The target is a BMC domain-containing protein.

Target sequence: MDPMSDKARIIQEFVPGKQVTLAHIIANADQQLFAKIGLMDKTAGSVAVLTLTPGEAAIIGGDIATKSSAVQLAYVDRFSGSLLLVGQLSDIETAVRDVVDTLRDVLGFTPAPITRT

Starting nanobody, numbered sequentially along the chain: EVQLVESGGGLVQPGGSLRLSCAASGRTVDDLNMAWFRQAPGQEREFVAGIIAGGTSTLYADSVRGRFTNSRDNSKNTLYLQMNSLRAEDTAVYYCAAPDSDYYVFLSNEKTYAYWGQGTLVTVSS

Modelled complex:
């Protein structure tokens, strides 16, 4: 078997171990969403949802996000790897970018595109 | 099982400060999300501040953000709520709360929490 075939097999057998599986921004979240999560006095703002693998990375992602801008963590689940950020849009965009970039550049995660609604 | 006892409430003038304590017993709470709620007379209980398990990150209700600071001292198994620039609308009984489990927990939803203290009264009046 030539060296090129060995490299091709290794690449095809790669199983991703670390990745951002979701990075989504809700730019103008409804008051009803904030009420459902218990922030009854919040009438406007932005929300980001991230899902990370392995699930323990949610703690790391939350730490990066809250050090990056004035966002707050409303939810972190280290079992599922999910986290939810609340804040103003510019702060949310900064934090999500920093999480994705730091996980990619420092920790070797496969990134996901940041999506918006 | 965890038991929670709030203290530090009292009468204070508008613009004043108080520090509330929530002493936990029965287990260590450094691995639990925990929260402060308050209830004014005739009102539904509302979220004030929640702190993430294993860290110091806190979610605040907009009405208190910038004025209140939540923290914990794991060596004393105790949470603190520093309340500055107090206003008449901060008058309420303040409760500390802890969940059964840290899975699928929204900090600000009171249904997340299974264990509650008996509360400490804060009155802000001139």
């Amino acid at each position: 078997m030539d060296p090129m075939s060995d490299k091709a097999r290794i690449i095809q057998e790669f199983v991703p171990g670390k990745q951002v599986t979701l990075a989504h921004i809700i730019a103008n979240a409804d008051q009803q969403l904030f009420a459902k999560i218990g922030l009854m006095d919040k009438t406007a703002g932005s929300v980001a949802v991230l899902t990370l693998t392995p699930g323990e990375a949610a703690i790391i992602g939350g730490d990066i996000a809250t050090k990056s801008s004035a966002v707050q963590l409303a939810y972190v689940d280290r079992f599922s790897g999910s986290l939810l950020l609340v804040g103003q849009l510019s702060d949310i965009e900064t934090a999500v970018r920093d999480v994705v970039d730091t996980l990619r550049d420092v920790l070797g995660f496969t990134p996901a595109p940041i999506t918006r609604t | 099982e965890v038991q929670l006892v709030e203290s530090g409430g009292g009468l204070v003038q508008p613009g004043g400060s108080l520090r509330l304590s929530c002493a936990a017993s029965g287990r260590t709470v450094d691995d639990l999300n925990m929260a402060w709620f308050r209830q004014a007379p005739g009102q539904e209980r509302e979220f004030v501040a929640g702190i993430i398990a294993g860290g110091t990150s806190t979610l605040y209700a907009d009405s208190v953000r910038g004025r209140f600071t939540n923290s914990r001292d794991n060596s004393k198994n105790t949470l603190y709520l520093q309340m500055n620039s107090l206003r008449a609308e901060d008058t309420a009984v303040y409760y500390c709360a802890a969940p059964d489990s840290d899975y699928y927990v929204f900090l600000s939803n009171e249904k997340t929490y299974a264990y509650w203290g008996q509360g400490t009264l804060v009155t802000v009046s001139s």

All structures and changes in binding described here are computed by a model that evaluates predicted interfaces; none is measured.

Problem 1. What does p.Ser108Tyr, in the binder's CDR3 loop, do to the starting design, our first reference?

Solution. The modelled interface deteriorates sharply. Ser108 hydrogen-bonds to the backbone of target Ile37 and rests against the loop residues Gly38 and Leu39 that follow it. With tyrosine, no reliable binding pose emerges, suggesting that the ring is too large to lie so close to the target's backbone. The reference stays.

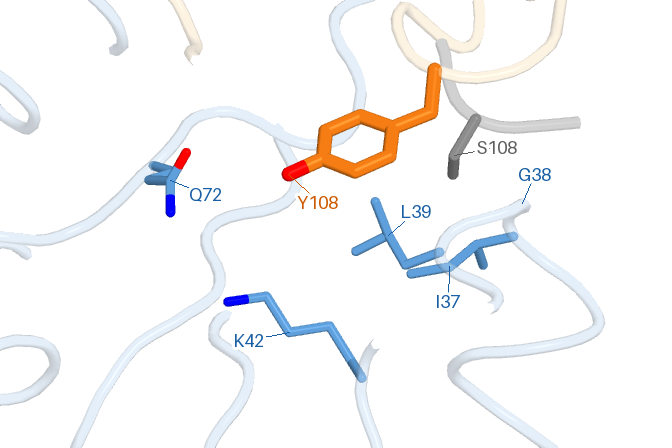
The p.Ser108Tyr swap, with the old side chain gray, the new one orange, and target Ile37, Gly38, Leu39, Lys42 and Gln72 blue. Dashes in these pictures mark polar contacts in a single prediction; only those that persist from model to model count as bonds in the text.

Problem 2. How does p.Ser108Ala fare at the same position?

Solution. It outperforms the reference in silico and replaces it. Alanine still sits against target Gly38 and Leu39, although the hydroxyl's hydrogen bond to target Ile37 disappears, as does a backbone bond between binder Asn109 and that residue. A snug methyl group may suit this spot better than a hydroxyl, which must shed water to enter it.

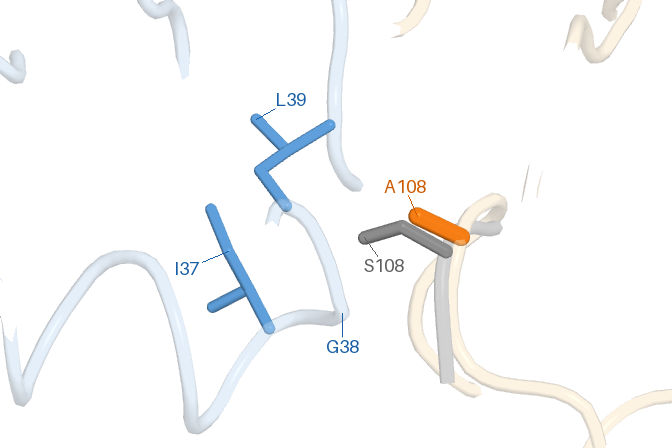
The p.Ser108Ala swap beside target Ile37, Gly38 and Leu39.

Problem 3. With alanine in place, what follows from p.Ala108Met?

Solution. The variant scores far below the reference. Where alanine fits against target Gly38 and Leu39, methionine leaves the model unable to place the binder with confidence. Both side chains are nonpolar, so length is the likely obstacle. Ala108 is kept.

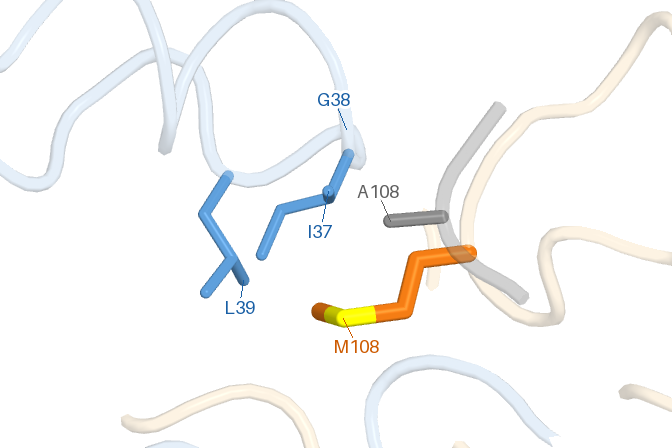
Target Ile37, Gly38 and Leu39 around p.Ala108Met.

Problem 4. In CDR2, what is the effect of p.Ile52Asn?

Solution. The predicted effect is strongly negative, and Ile52 stays. Isoleucine lies against Leu73 on a target strand, whereas the asparagine variant has no dependable pose. The two side chains are similar in size, which points to the cost of putting a polar amide into a hydrophobic contact.

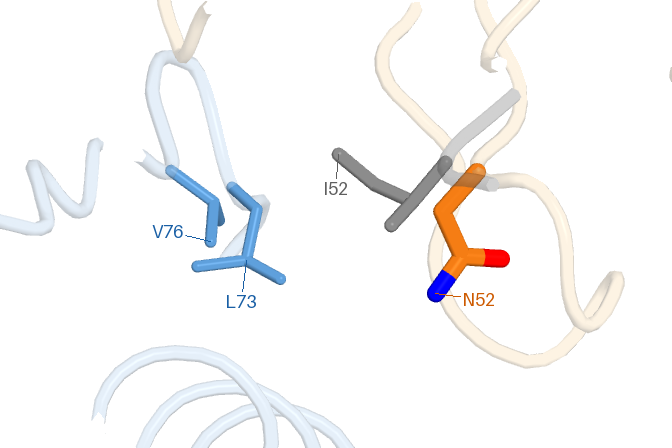
The p.Ile52Asn variant laid onto the earlier design's pose, with target Leu73 and Val76.

Problem 5. Also in CDR2, how does p.Leu59Phe compare with the reference?

Solution. It is a much poorer predicted binder and is dropped. Leu59 nestles between the target's loop residue Leu39 and strand residues Gln72 and Ala74. Phenylalanine preserves the hydrophobic character, yet yields no convincing complex. Its broad, rigid ring probably cannot fit a space that accepts leucine.

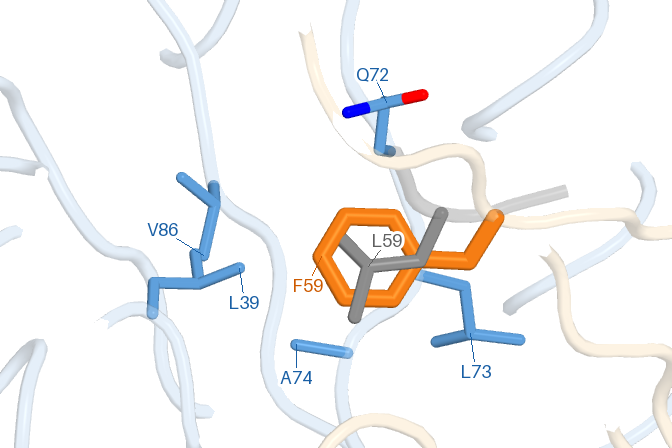
The p.Leu59Phe swap among target Leu39, Gln72, Leu73, Ala74 and Val86.

Problem 6. What happens when CDR2 and CDR3 change together in p.Leu59Phe + p.Tyr104Phe + p.Ala108Ser?

Solution. The combination underperforms badly in silico, leaving the reference unchanged. Before the swaps, Leu59 and Ala108 both contact target Leu39, and Tyr104 only grazes target Tyr75 and Asp77. Afterwards the pose is too uncertain to describe. Phe59 alone has this effect in round 5 and could account for it here, so little can be learned about Phe104.

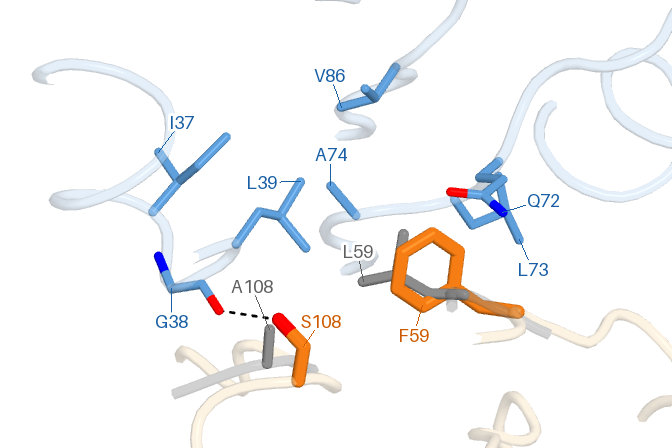
The swaps p.Leu59Phe + p.Ala108Ser with target Ile37, Gly38, Leu39, Gln72, Leu73, Ala74 and Val86.

Problem 7. How does the design respond to p.Ala108Phe?

Solution. It falls far below the reference, which keeps its alanine. The close fit against target Gly38 and Leu39 gives way to an unresolved pose. Tyrosine, methionine and phenylalanine all behave alike here despite their different chemistry, so a limit on size is the simplest reading.

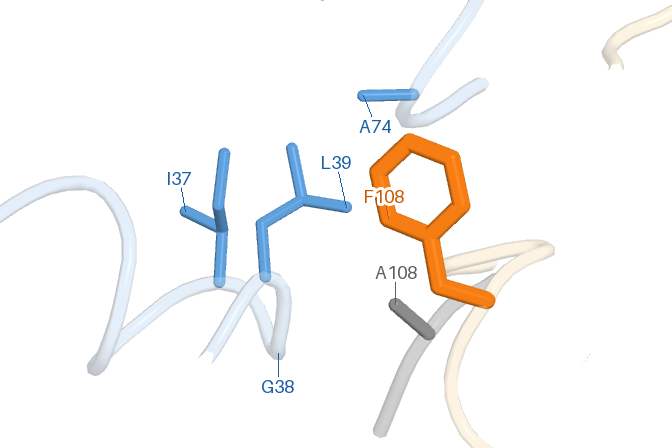
The p.Ala108Phe swap next to target Ile37, Gly38, Leu39 and Ala74.

Problem 8. One residue further along CDR3, what does p.Asn109Leu do?

Solution. The modelled interface improves, and this variant becomes the reference. Asn109 only brushes target Lys36, Ile37 and Gly38, where a helix runs into a loop. Leucine settles against Ile37 and Gly38, plausibly because its nonpolar branches match the isoleucine surface better than an amide does.

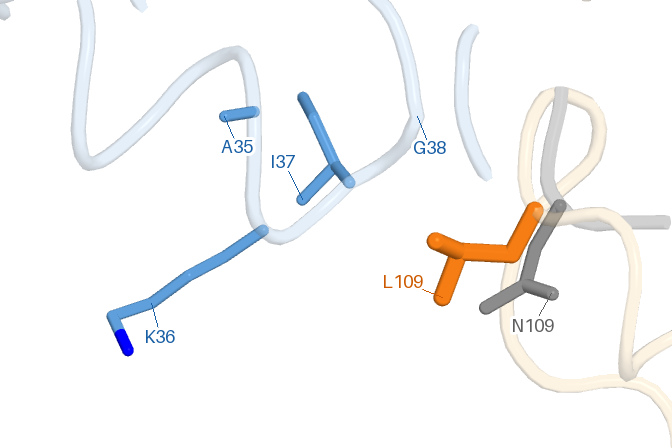
The p.Asn109Leu swap facing target Ala35, Lys36, Ile37 and Gly38.

Problem 9. What is the outcome of p.Ser57Ala + p.Ala108Ser + p.Leu109Asn, spanning CDR2 and CDR3?

Solution. This is a far poorer predicted binder, and none of the swaps is kept. Ser108 and Asn109 hydrogen-bond to the target backbone at Ile37 and Lys36, respectively, but the leucine's packing is gone. Binder residue 57 remains marginal, skimming target Thr66 and Leu73 as serine and only Leu73 as alanine. Undoing rounds 2 and 8 probably explains the decline, though Ala57 may contribute. Extra hydrogen bonds do not guarantee a better prediction.

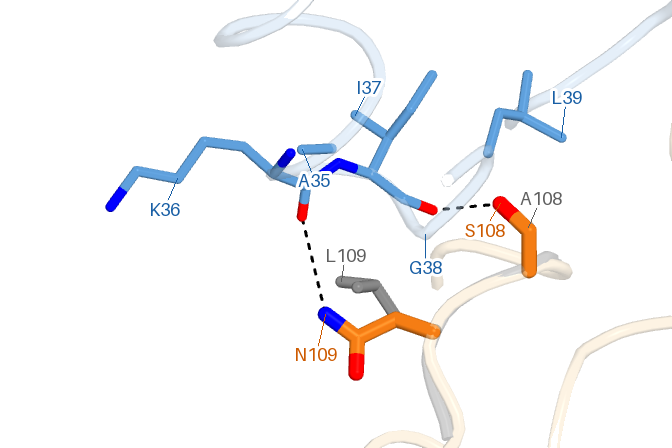
The swaps p.Ala108Ser + p.Leu109Asn along target Ala35, Lys36, Ile37, Gly38 and Leu39.

Problem 10. Within CDR3, how does p.Tyr104Pro + p.Glu110Arg + p.Thr112Ser fare?

Solution. It scores above the reference, and all three swaps carry forward. Tyr104 hardly reaches target Tyr75, while proline presses against both Tyr75 and Asp77 on the strand. Proline also restricts the backbone and may steady the loop. Binder positions 110 and 112 have no consistent target contact before or after. The visible change is at 104, but the gain belongs to the set.

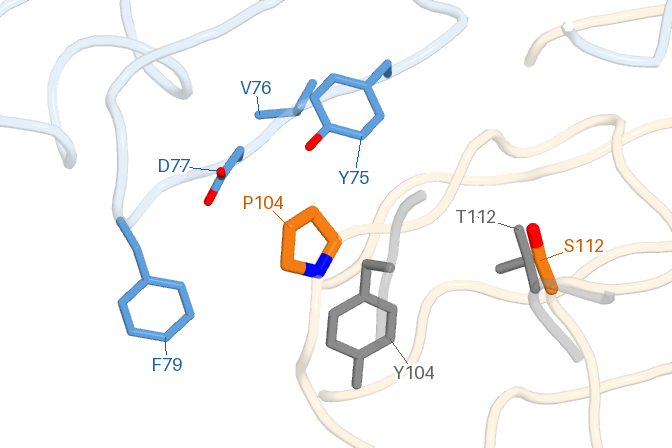
The swaps p.Tyr104Pro + p.Thr112Ser with target Tyr75, Val76, Asp77 and Phe79.

Problem 11. What comes of p.Asp100Pro + p.Ser101Gln + p.Ala114Asp, also in CDR3?

Solution. The predicted effect is roughly neutral, so the reference stands. None of these positions engages the target steadily with either side chain. Elsewhere, binder Asp62 and Ser63 each lose a hydrogen bond to target Asp41, which suggests that those bonds matter little or that their loss is offset.

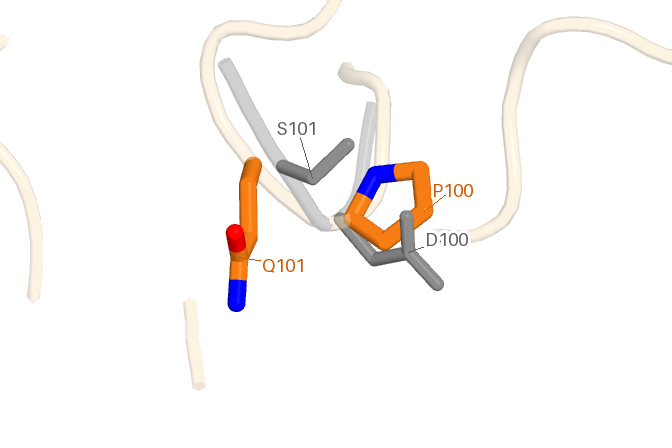
The swaps p.Asp100Pro + p.Ser101Gln, with no target residue close enough to draw.

Problem 12. Back in CDR2, what does p.Leu59Asn do?

Solution. The modelled interface deteriorates greatly, and Leu59 is retained. Asparagine still meets target Gln72 but gives up leucine's contacts with target Leu39 and Ala74. Binder Asp62 and Ser63 also lose backbone hydrogen bonds to target Asp41, although a close approach between the two negative aspartates is relieved. Together with round 5, this suggests that position 59 depends on both nonpolar character and shape.

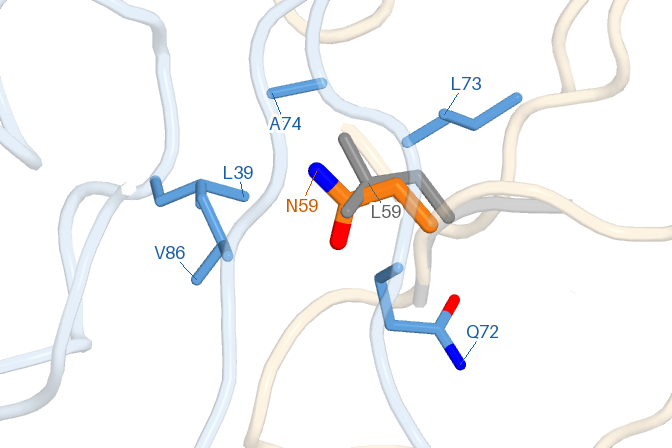
Target Leu39, Gln72, Leu73, Ala74 and Val86 around p.Leu59Asn.

Problem 13. How does the CDR3 combination p.Pro99Thr + p.Ser101Gln + p.Lys111Glu compare?

Solution. It is a better predicted binder and becomes the reference. Direct contacts explain little: none of the old residues touches the target consistently, and among the new ones only Gln101 grazes target Arg78. Elsewhere, however, binder Val105 gains a backbone-to-backbone hydrogen bond with target Val76, binder Ala53 gains a backbone hydrogen bond to target Arg78, and binder Ser57 settles against target Thr66. The swaps may let the loops seat differently, but no single one can be credited.

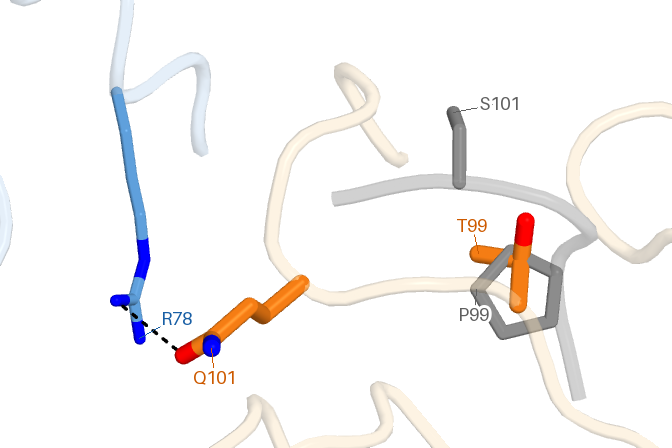
The swaps p.Pro99Thr + p.Ser101Gln with target Arg78, the old binder laid onto the new pose.

Problem 14. What is the effect of p.Gln101Ser + p.Pro104Tyr + p.Val105Tyr in CDR3?

Solution. The variant underperforms by a wide margin in silico and is set aside. Local contacts scarcely change: residue 101 still skims target Arg78, 104 lies against target Tyr75 and Asp77, and 105 keeps its backbone bond to target Val76. Binder Tyr103 gains contact with target Phe79, while binder Ile52 loses its packing against Val76. Losing proline and adding two bulky rings may strain the fit, but the contacts do not explain so large a drop.

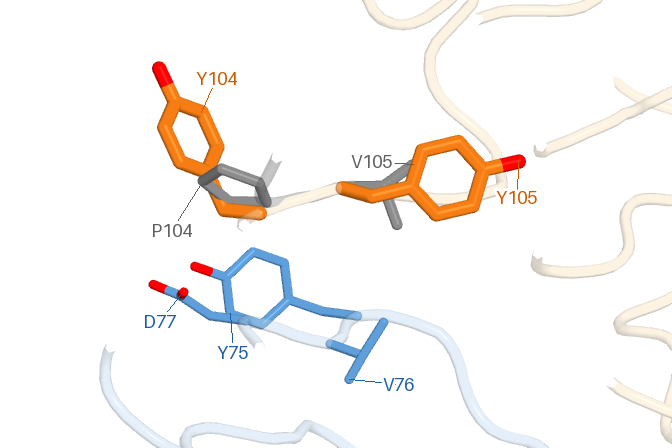
The swaps p.Pro104Tyr + p.Val105Tyr beside target Tyr75, Val76 and Asp77.

Problem 15. Where does p.Pro104Ala + p.Val105Ala + p.Leu109Arg leave the design?

Solution. It scores below the reference and is not adopted. The alanines preserve the packing against target Tyr75 and Asp77 and the backbone bond to target Val76. Arginine keeps leucine's contact with target Ile37 but loses Gly38. A more flexible loop or a charge beside a nonpolar patch could be responsible, and this round cannot separate the two.

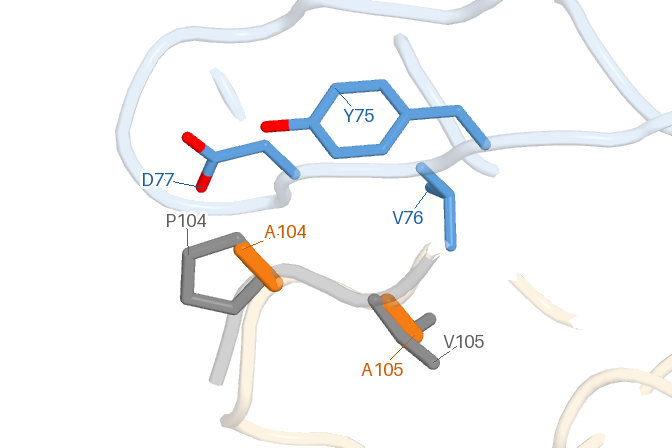
Target Tyr75, Val76 and Asp77 alongside p.Pro104Ala + p.Val105Ala.

Problem 16. In the same loop, what does p.Pro104Tyr + p.Ala108Ser + p.Leu109Gly produce?

Solution. The predicted effect is large and negative, so the reference holds. Tyr104 makes only glancing contact with target Tyr75 and Asp77, where proline sits closely. Gly109, lacking a side chain, barely reaches target Ile37 and loses Gly38. Ser108 keeps alanine's packing and restores the hydrogen bond to the Ile37 backbone. At target Arg78, binder Asp102 gains packing and a salt bridge while binder Ala53 loses its hydrogen bond. The added polar contacts apparently cannot make up for the looser fit.

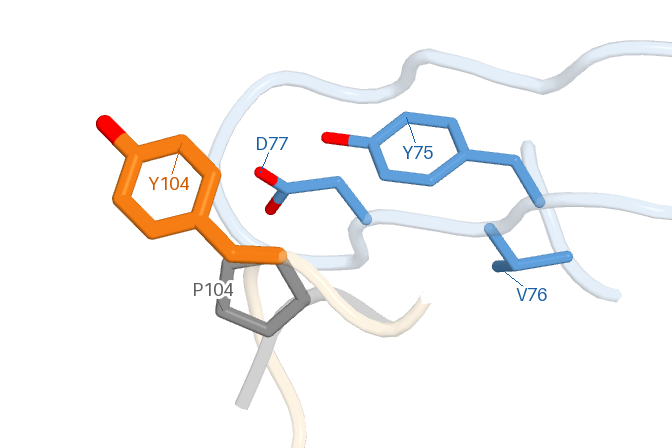
The p.Pro104Tyr swap near target Tyr75, Val76 and Asp77.

Problem 17. What does p.Thr58Ser do in CDR2?

Solution. It scores about level with the reference, which is retained. Threonine and serine both touch target Gln72 only lightly, so the methyl group that distinguishes them seems to contribute little.

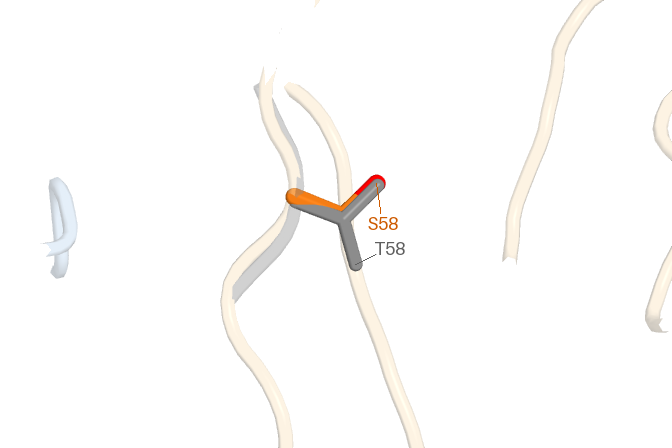
The p.Thr58Ser swap, with no target residue near enough to be shown.

The best design overall is the reference from round 13, a far better predicted binder than the start. It carries p.Pro99Thr + p.Ser101Gln + p.Tyr104Pro + p.Ser108Ala + p.Asn109Leu + p.Glu110Arg + p.Lys111Glu + p.Thr112Ser.

Final sequence: EVQLVESGGGLVQPGGSLRLSCAASGRTVDDLNMAWFRQAPGQEREFVAGIIAGGTSTLYADSVRGRFTNSRDNSKNTLYLQMNSLRAEDTAVYYCAATDQDYPVFLALRESYAYWGQGTLVTVSS

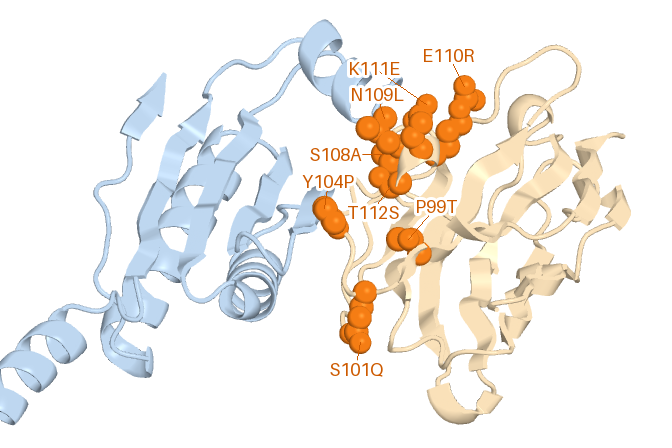
The whole final complex, with the target pale blue, the binder pale orange and the side chains that differ from the start as orange spheres.

Against this target, the predictions favor close, largely nonpolar packing on two surfaces: the helix end and loop at Ile37 to Leu39, and the strand residues from Gln72 to Asp77. On the first, they prefer a tiny alanine at binder position 108 and a hydrophobic leucine at 109, each supported by a single swap. Binder Leu59 bridges the two surfaces and Ile52 covers target Leu73 and Val76, and both appear to need their branched aliphatic side chains.

Along the strand, the favored design pairs the backbones of binder Val105 and Leu107 with target Val76 and Ala74, and sets Pro104 against target Tyr75 and Asp77, although the evidence for proline comes only from combined swaps. Other modelled contacts go untested by any swap: binder Phe106 against target Ile37 and Tyr75, binder Phe47 against target Leu39, and polar links from framework Tyr60, Asp62, Ser63 and Arg65 to target Gln72, Lys42, Asp41 and Ala70, respectively.

The predictions disfavor bulk at binder position 108, a phenyl ring at 59, a polar amide at 52 or 59, and combinations that give up snug packing at 104 or 109, even when hydrogen bonds or a salt bridge appear in return.